A binder at this site has to satisfy two kinds of chemistry at once: helices that mix glutamates with leucines, and neighboring strands that offer both backbone hydrogen bonds and nonpolar side chains. The target is the dTTP/UTP pyrophosphatase of Veillonella, and the binder is a nanobody.

Target sequence: MKLYLASGSPRRRELLDQLAIPFTVVKSTYEEHNEQYESPYELVEQQALGKALEAVLPEITANETPYVVLGADTIVVHRNHKLGKPANEIEAKTMLQELSGEYHEVVTGVALCRYEGAHQLVSQKVFHVRTKVYFFPLSDKEIIDYVATGEPLDKAGAYGIQGKGAYLVKGIEGSYTNVVGLPVEMVARELTQW

Starting nanobody: QWQLVESGGGLVQAGGSLRLSCTASGFTFRRNYMGWYRQTAGNEREWVALISFSGVTKYADSVKGRFTISRDNAKNTVYLQMNSLKPEDTAVYYCTANVRPRGSPILEIYWGQGTPVTVSS

The two are predicted to dock like this:
Amino acid sequence: MKLYLASGSPRRRELLDQLAIPFTVVKSTYEEHNEQYESPYELVEQQALGKALEAVLPEITANETPYVVLGADTIVVHRNHKLGKPANEIEAKTMLQELSGEYHEVVTGVALCRYEGAHQLVSQKVFHVRTKVYFFPLSDKEIIDYVATGEPLDKAGAYGIQGKGAYLVKGIEGSYTNVVGLPVEMVARELTQW
Amino acid sequence: QWQLVESGGGLVQAGGSLRLSCTASGFTFRRNYMGWYRQTAGNEREWVALISFSGVTKYADSVKGRFTISRDNAKNTVYLQMNSLKPEDTAVYYCTANVRPRGSPILEIYWGQGTPVTVSS
């Protein structure tokens, strides 16, 4: 079954590659509407679904059906607040100070849209995955040094677990790949059961 | 438990209008993408319109400018206003939503039973 990834995230591509799941990257015209959702879990599910449904697909031939479009959306939740990407270094430092010495959740919404025929959507699987992430207590210097790397600016919660931000994380409860950017073990299982 | 009930179908002259309704029960309506699909005899179901929970709409090219999807979250209802109808619009029209079957952690697309629309020339 052909898989299209409606995401520009390099980490999501790497995760699919790690499980030898073949895919083609596509763009999506979805526009985020973060302020319209009460629940962070519903937010990531609906945004993942929107990204998949609004994917810009190549011309599909008969031997390329059925196919699946994968959308994903990841946020950080701390004390019932959503932490998006920081707008600047000041906001990044503030986010890291908030997370220091505490736990937060990384929440990813996943949408799998199955098509039969060129554009006939026939089924969908939409879900979210939650991982608790525990930070060490962080000094002001540790925070300043990490922000100076530039890593925080394109990441929800102002950190990434794989890169230099590995130093910040004391431990996790749940899916590691979810924290990276896609719970690829769950995606693979749902694709196999289809 | 979960239901999607379409209504408003019927026979109409070309150039006329119909308004389809789809009432949802047993799930949280305002949190769902809702959609309309149609199926002509001997063909695959084709997408017609989509509305996000926030009211963003998308349409198939064949219906743009003629059809309008809308929703009333207070009534748990999605509408499809069909104007300037053509014989080619003759189909069974299906409402769709994402719901969690039997407490599943996974939302799946759910289809109504459909409402037939016939446009005579």

All structures and binding changes here come from computational prediction, not measurement. Residues are numbered sequentially, without an antibody scheme. Each candidate is made from, and compared with, the best design so far, called the reference.

The first candidate changes asparagine 98 to serine, in CDR3, and the predicted effect on binding is unfavorable. Asn98 hydrogen-bonds to target Gln124, whereas the serine variant cannot be placed with confidence. Serine may be too short to reach that partner.

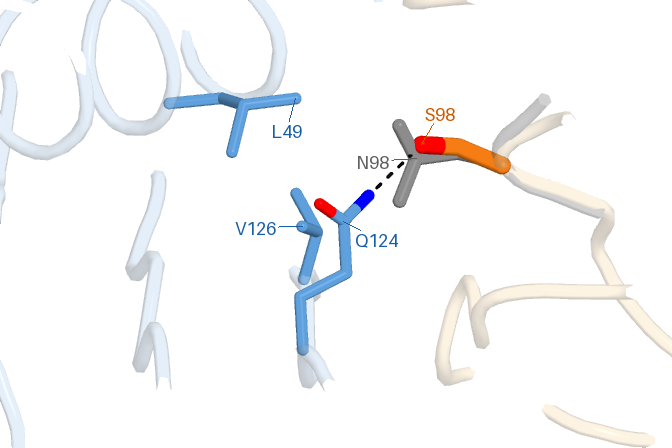
Asparagine 98 (gray) to serine (orange), with target Leu49, Gln124 and Val126 in blue. The close-ups each come from a single predicted structure, whose polar contacts are dashed; a bond that most other predictions lack is treated as absent in the text.

With asparagine 98 to histidine, the modelled interaction loses a great deal of strength against the reference. Again no reliable pose emerges. Histidine can form hydrogen bonds, but its ring probably cannot reproduce the amide's geometry beside target Gln124. Asn98 stays.

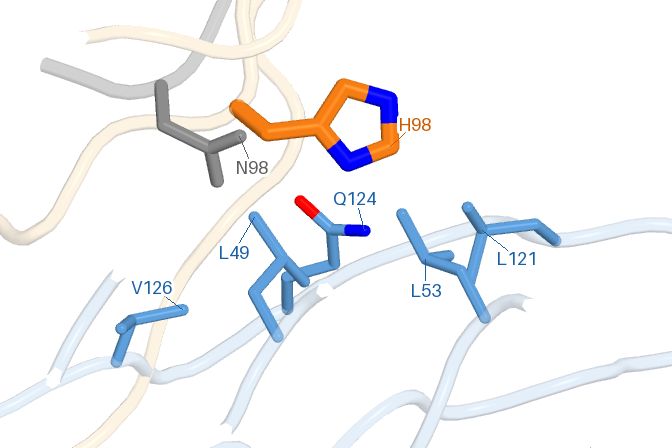
Asparagine 98 to histidine, laid onto the reference pose, near target Leu49, Leu53 and Gln124.

Changing arginine 31 to threonine, in CDR1, is predicted to make the nanobody bind about the same. Salt bridges to target Glu38 and Glu42 give way to packing and a backbone hydrogen bond with target Tyr37, and other contacts shift. The gains plausibly offset the losses, and the reference keeps Arg31.

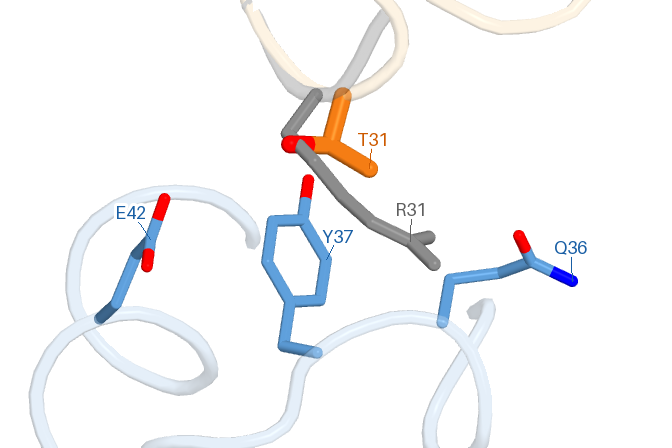
Arginine 31 to threonine, with the old binder laid onto the new pose, near target Gln36, Tyr37 and Glu42.

The candidate carrying isoleucine 106 to tyrosine, in CDR3, performs far better than the reference in the prediction. Both residues lie against target Lys125, Phe127 and Glu190, but tyrosine adds a hydrogen bond to Glu190. Elsewhere, binder Tyr33 gains one to target Glu54. The broad ring, the hydroxyl or both could be responsible. This candidate becomes the reference.

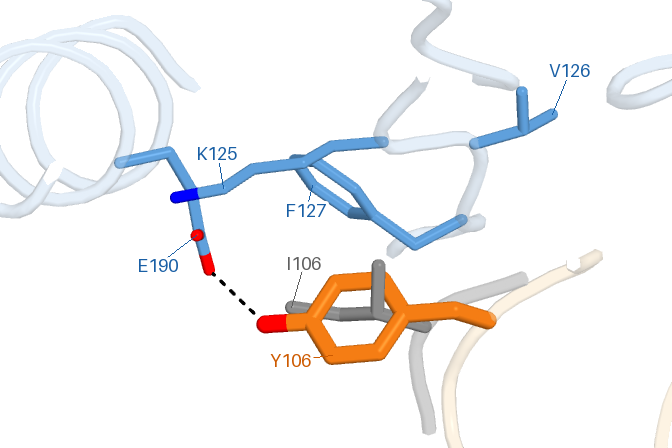
Isoleucine 106 to tyrosine, beside target Lys125, Phe127 and Glu190.

Mutating arginine 100 to lysine, also in CDR3, seems to hurt predicted binding badly. Either residue forms a salt bridge with target Glu45, and the only contact lost is between binder Tyr33 and target Leu49, which hardly explains so large a drop. Arginine's reach or flat guanidinium group may matter beyond its charge, and Arg100 remains.

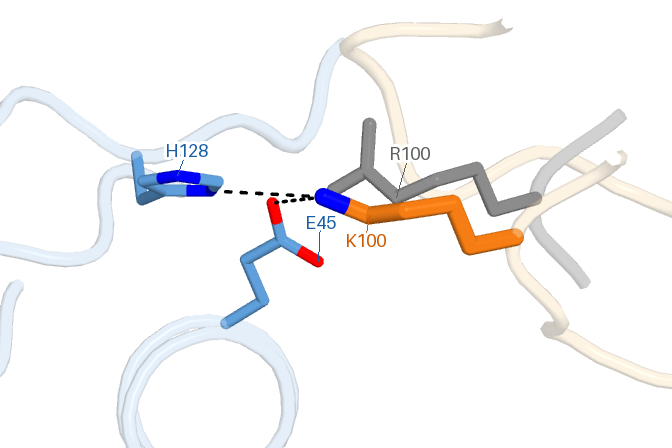
Arginine 100 to lysine, beside target Glu45 and His128.

With asparagine 98 to phenylalanine, the binder's hold is expected to loosen sharply. In the current reference, Asn98 rests against target Leu49 while bonding to Gln124; the variant has no trustworthy pose. Smaller, larger and nonpolar replacements all fare worse, suggesting that both the size and the polarity of the amide count.

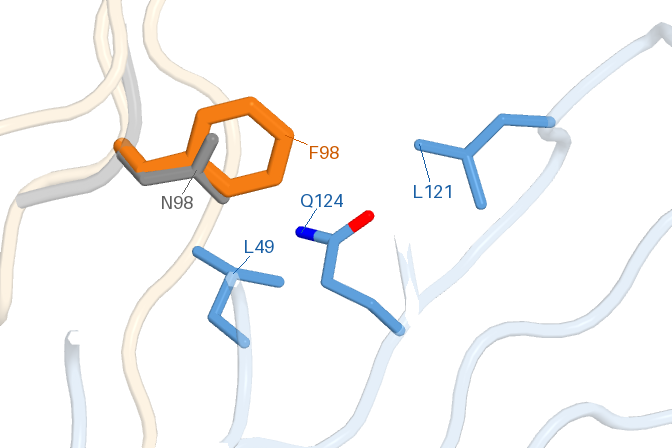
Asparagine 98 to phenylalanine, among target Leu49, Leu121 and Gln124.

For tyrosine 106 to phenylalanine, the computed effect on binding is roughly neutral. The ring still covers target Lys125, Phe127 and Glu190, although the hydrogen bond to Glu190 disappears. Removing just the hydroxyl separates the two features of tyrosine, and implies that the ring supplies most of the earlier gain. The reference retains Tyr106.

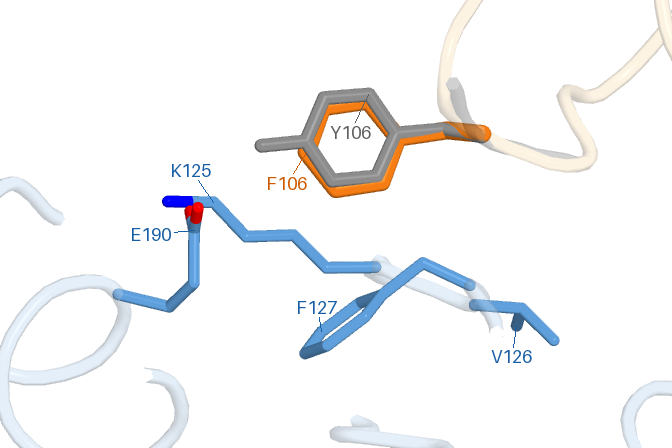
Tyrosine 106 to phenylalanine, with target Lys125, Phe127 and Glu190.

On changing tyrosine 106 to asparagine, the predicted interaction becomes far weaker than that of the reference. Tyrosine's packing and hydrogen bond give way to an uncertain placement. A small polar amide presumably cannot cover the surface around target Phe127 as a ring does.

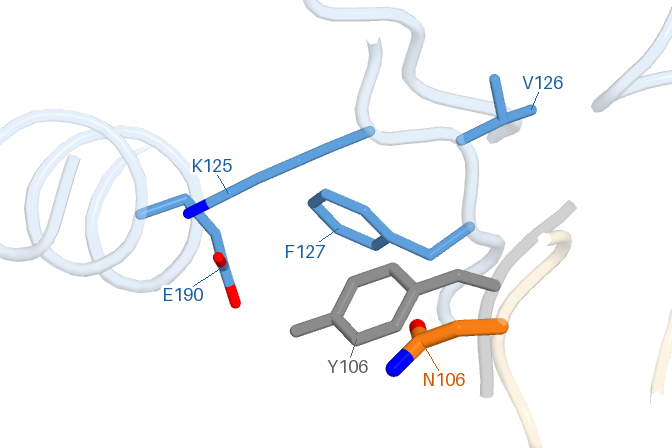
Tyrosine 106 to asparagine, near target Lys125, Phe127 and Glu190.

Two CDR3 mutations together, leucine 107 to arginine and isoleucine 109 to leucine, are predicted to make the nanobody bind better. Position 107 keeps its packing and backbone-to-backbone hydrogen bond with target Val126, while simple contact with target Glu45 becomes a salt bridge. Leu109 touches target Gln124, as isoleucine does, and also reaches Leu121. Charge pairing and added nonpolar contact are both plausible contributors, but neither mutation is tested alone. Both enter the reference.

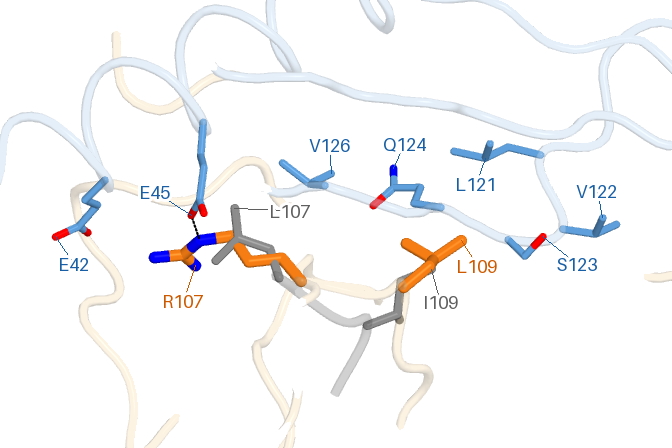
Leucine 107 to arginine and isoleucine 109 to leucine, with target Glu45, Leu121, Gln124 and Val126.

The candidate combining lysine 58 to alanine, in CDR2, with glutamate 108 to aspartate, in CDR3, is computed to perform far worse than the reference. Lys58 normally donates a hydrogen bond to the backbone of target Leu53, while Glu108 only grazes target Gln124. Losing the lysine's bond may contribute, but with two mutations and no dependable pose, the cause stays open. Neither is kept.

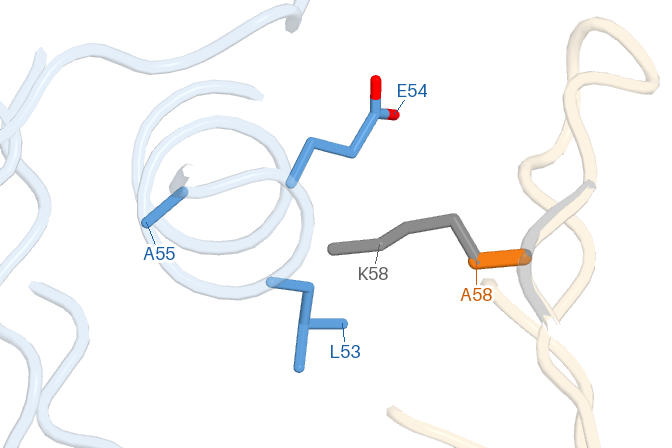
Lysine 58 to alanine, laid onto the reference pose, near target Leu53, Glu54 and Ala55.

The change of phenylalanine 53 to proline, in CDR2, seems to help predicted binding. Phe53 leans on target Tyr30 and His33, whereas proline makes no lasting contact with the target, so the contacts do not explain the gain. Proline restricts the backbone and might favor a useful loop shape. Pro53 is carried forward.

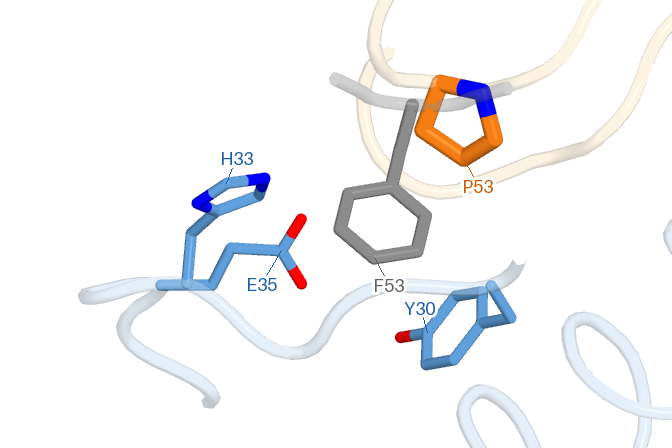
Phenylalanine 53 to proline, near target Tyr30, His33 and Glu35.

With tyrosine 33 to proline, in CDR1, the hold on the target is expected to loosen. Tyr33 spreads across target Leu49, Gly50, Leu53 and Glu54, and hydrogen-bonds to that glutamate. Proline reaches only the leucines. Binder Ser52 and Val56 pick up contacts with Glu54, apparently without making up for the ring, and Tyr33 stays.

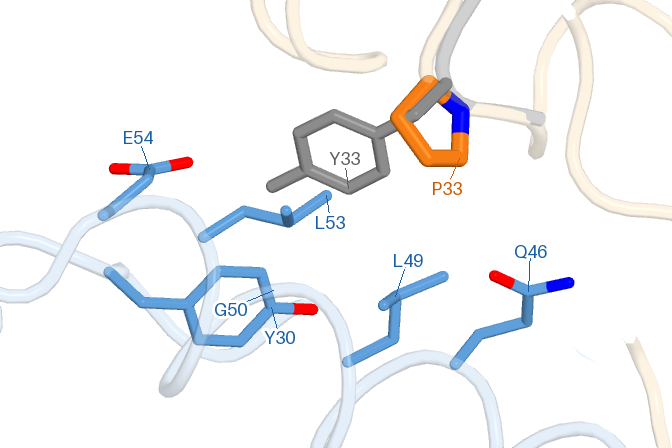
Tyrosine 33 to proline, with target Leu49, Gly50, Leu53 and Glu54.

Serine 52 to aspartate, in CDR2, has an unfavorable effect on modelled binding. Serine scarcely meets target Glu54. Aspartate gains a hydrogen bond to target His33, but binder Tyr33 loses its bond to Glu54 and binder Arg31 changes partners. A negative charge near that glutamate may push the interface into a poorer arrangement. Ser52 is retained.

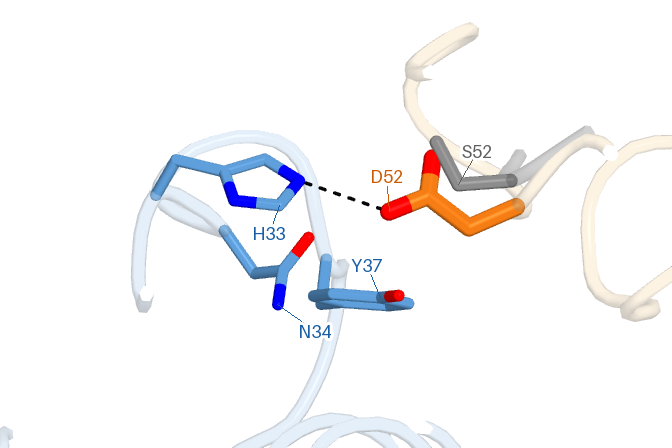
Serine 52 to aspartate, with the old binder laid onto the new pose, near target His33, Asn34 and Tyr37.

With lysine 58 to threonine, the computed interaction loses strength against the reference. The hydrogen bond to the backbone of target Leu53 is gone, and threonine finds no consistent partner, although binder Arg107 gains a bond to target Gln46. This single mutation supports the idea that lysine's long reach is useful here.

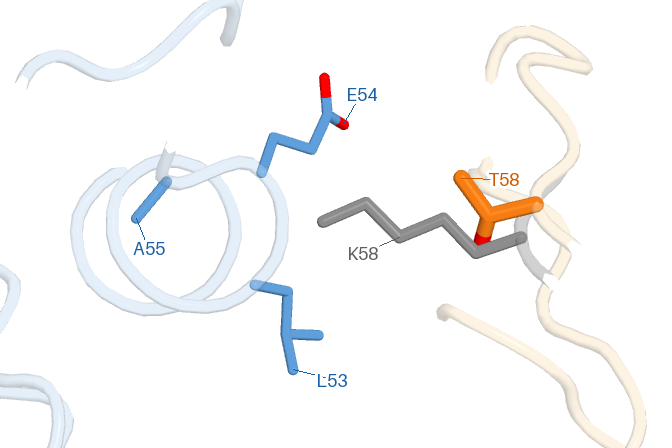
Lysine 58 to threonine, beside target Leu53, Glu54 and Ala55.

Pairing tyrosine 33 to proline with tyrosine 106 to valine is predicted to make the nanobody bind worse. Pro33 again keeps only target Leu49 and Leu53. Val106 touches target Lys125, giving up tyrosine's contacts with Phe127 and Glu190. Since Pro33 is unfavorable by itself, valine's share cannot be judged. The reference is unchanged.

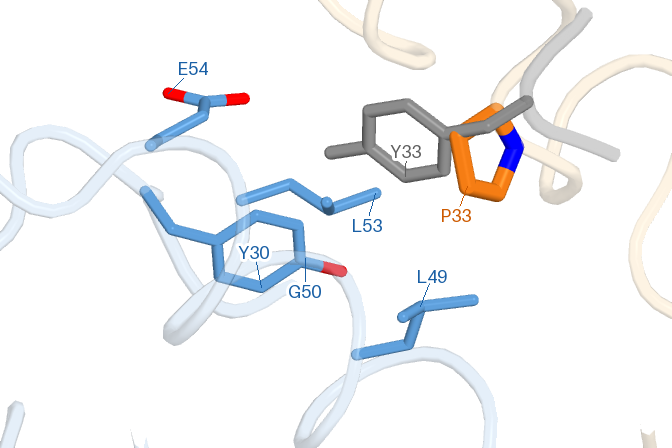
Tyrosine 33 to proline, near target Tyr30, Leu49, Leu53 and Glu54.

The candidate with tyrosine 106 to proline performs far worse than the reference in the prediction. No convincing pose replaces the one in which tyrosine meets target Phe127 and Glu190. Proline removes the aromatic surface and may also distort the backbone next door, where binder Arg107 pairs with target Val126.

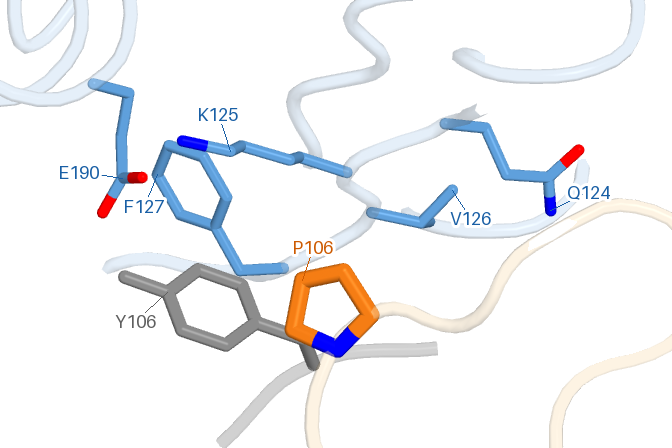
Tyrosine 106 to proline, beside target Val126, Phe127 and Glu190.

Mutating glutamate 108 to arginine seems to hurt modelled binding. Glutamate only brushes target Gln124, and arginine is similarly marginal against Gln124 and Lys125. These contacts do not account for the loss, though a positive charge near the target's lysine could be unfavorable. Glu108 stays.

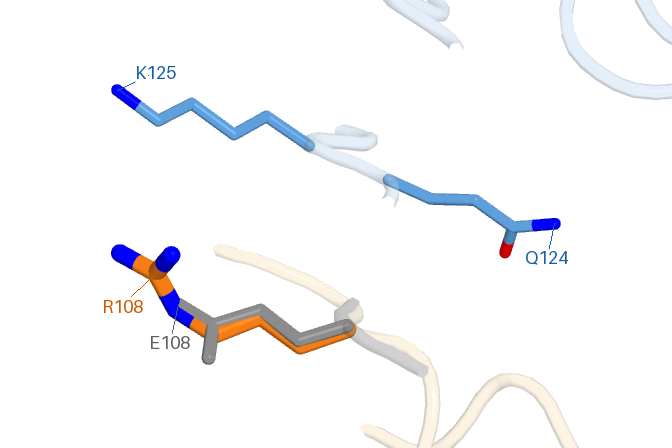
Glutamate 108 to arginine, near target Gln124 and Lys125.

The best design overall carries phenylalanine 53 to proline, isoleucine 106 to tyrosine, leucine 107 to arginine and isoleucine 109 to leucine. It is predicted to bind far better than the starting nanobody, and its interface is modelled with confidence.

Final nanobody: QWQLVESGGGLVQAGGSLRLSCTASGFTFRRNYMGWYRQTAGNEREWVALISPSGVTKYADSVKGRFTISRDNAKNTVYLQMNSLKPEDTAVYYCTANVRPRGSPYRELYWGQGTPVTVSS

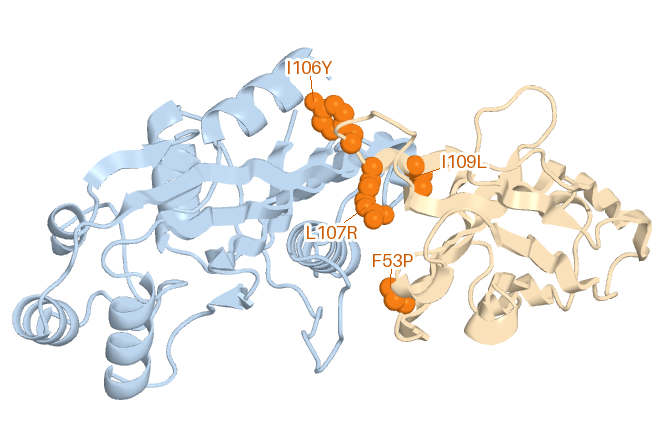
The final complex, with the target pale blue, the binder pale orange and the mutated side chains as orange spheres.

The predictions favor a binder whose CDR3 spans the target's strands and helices. Position 106 prefers an aromatic ring against target Phe127 and Glu190, with the hydroxyl apparently optional. Position 98 prefers asparagine facing target Gln124, and position 100 prefers arginine over lysine at target Glu45. Arg107 and Leu109 are favored as a pair, with the backbone of 107 bonded to target Val126.

Outside CDR3, the predictions favor tyrosine at 33 lying along the target helix from Leu49 to Glu54, lysine at 58 reaching the backbone of target Leu53, and proline at binder position 53, perhaps for loop shape. Position 31 tolerates threonine in place of arginine. The changes to avoid are replacing Asn98, putting asparagine or proline at 106, putting proline at 33, shortening Lys58, and introducing aspartate at 52 or arginine at 108.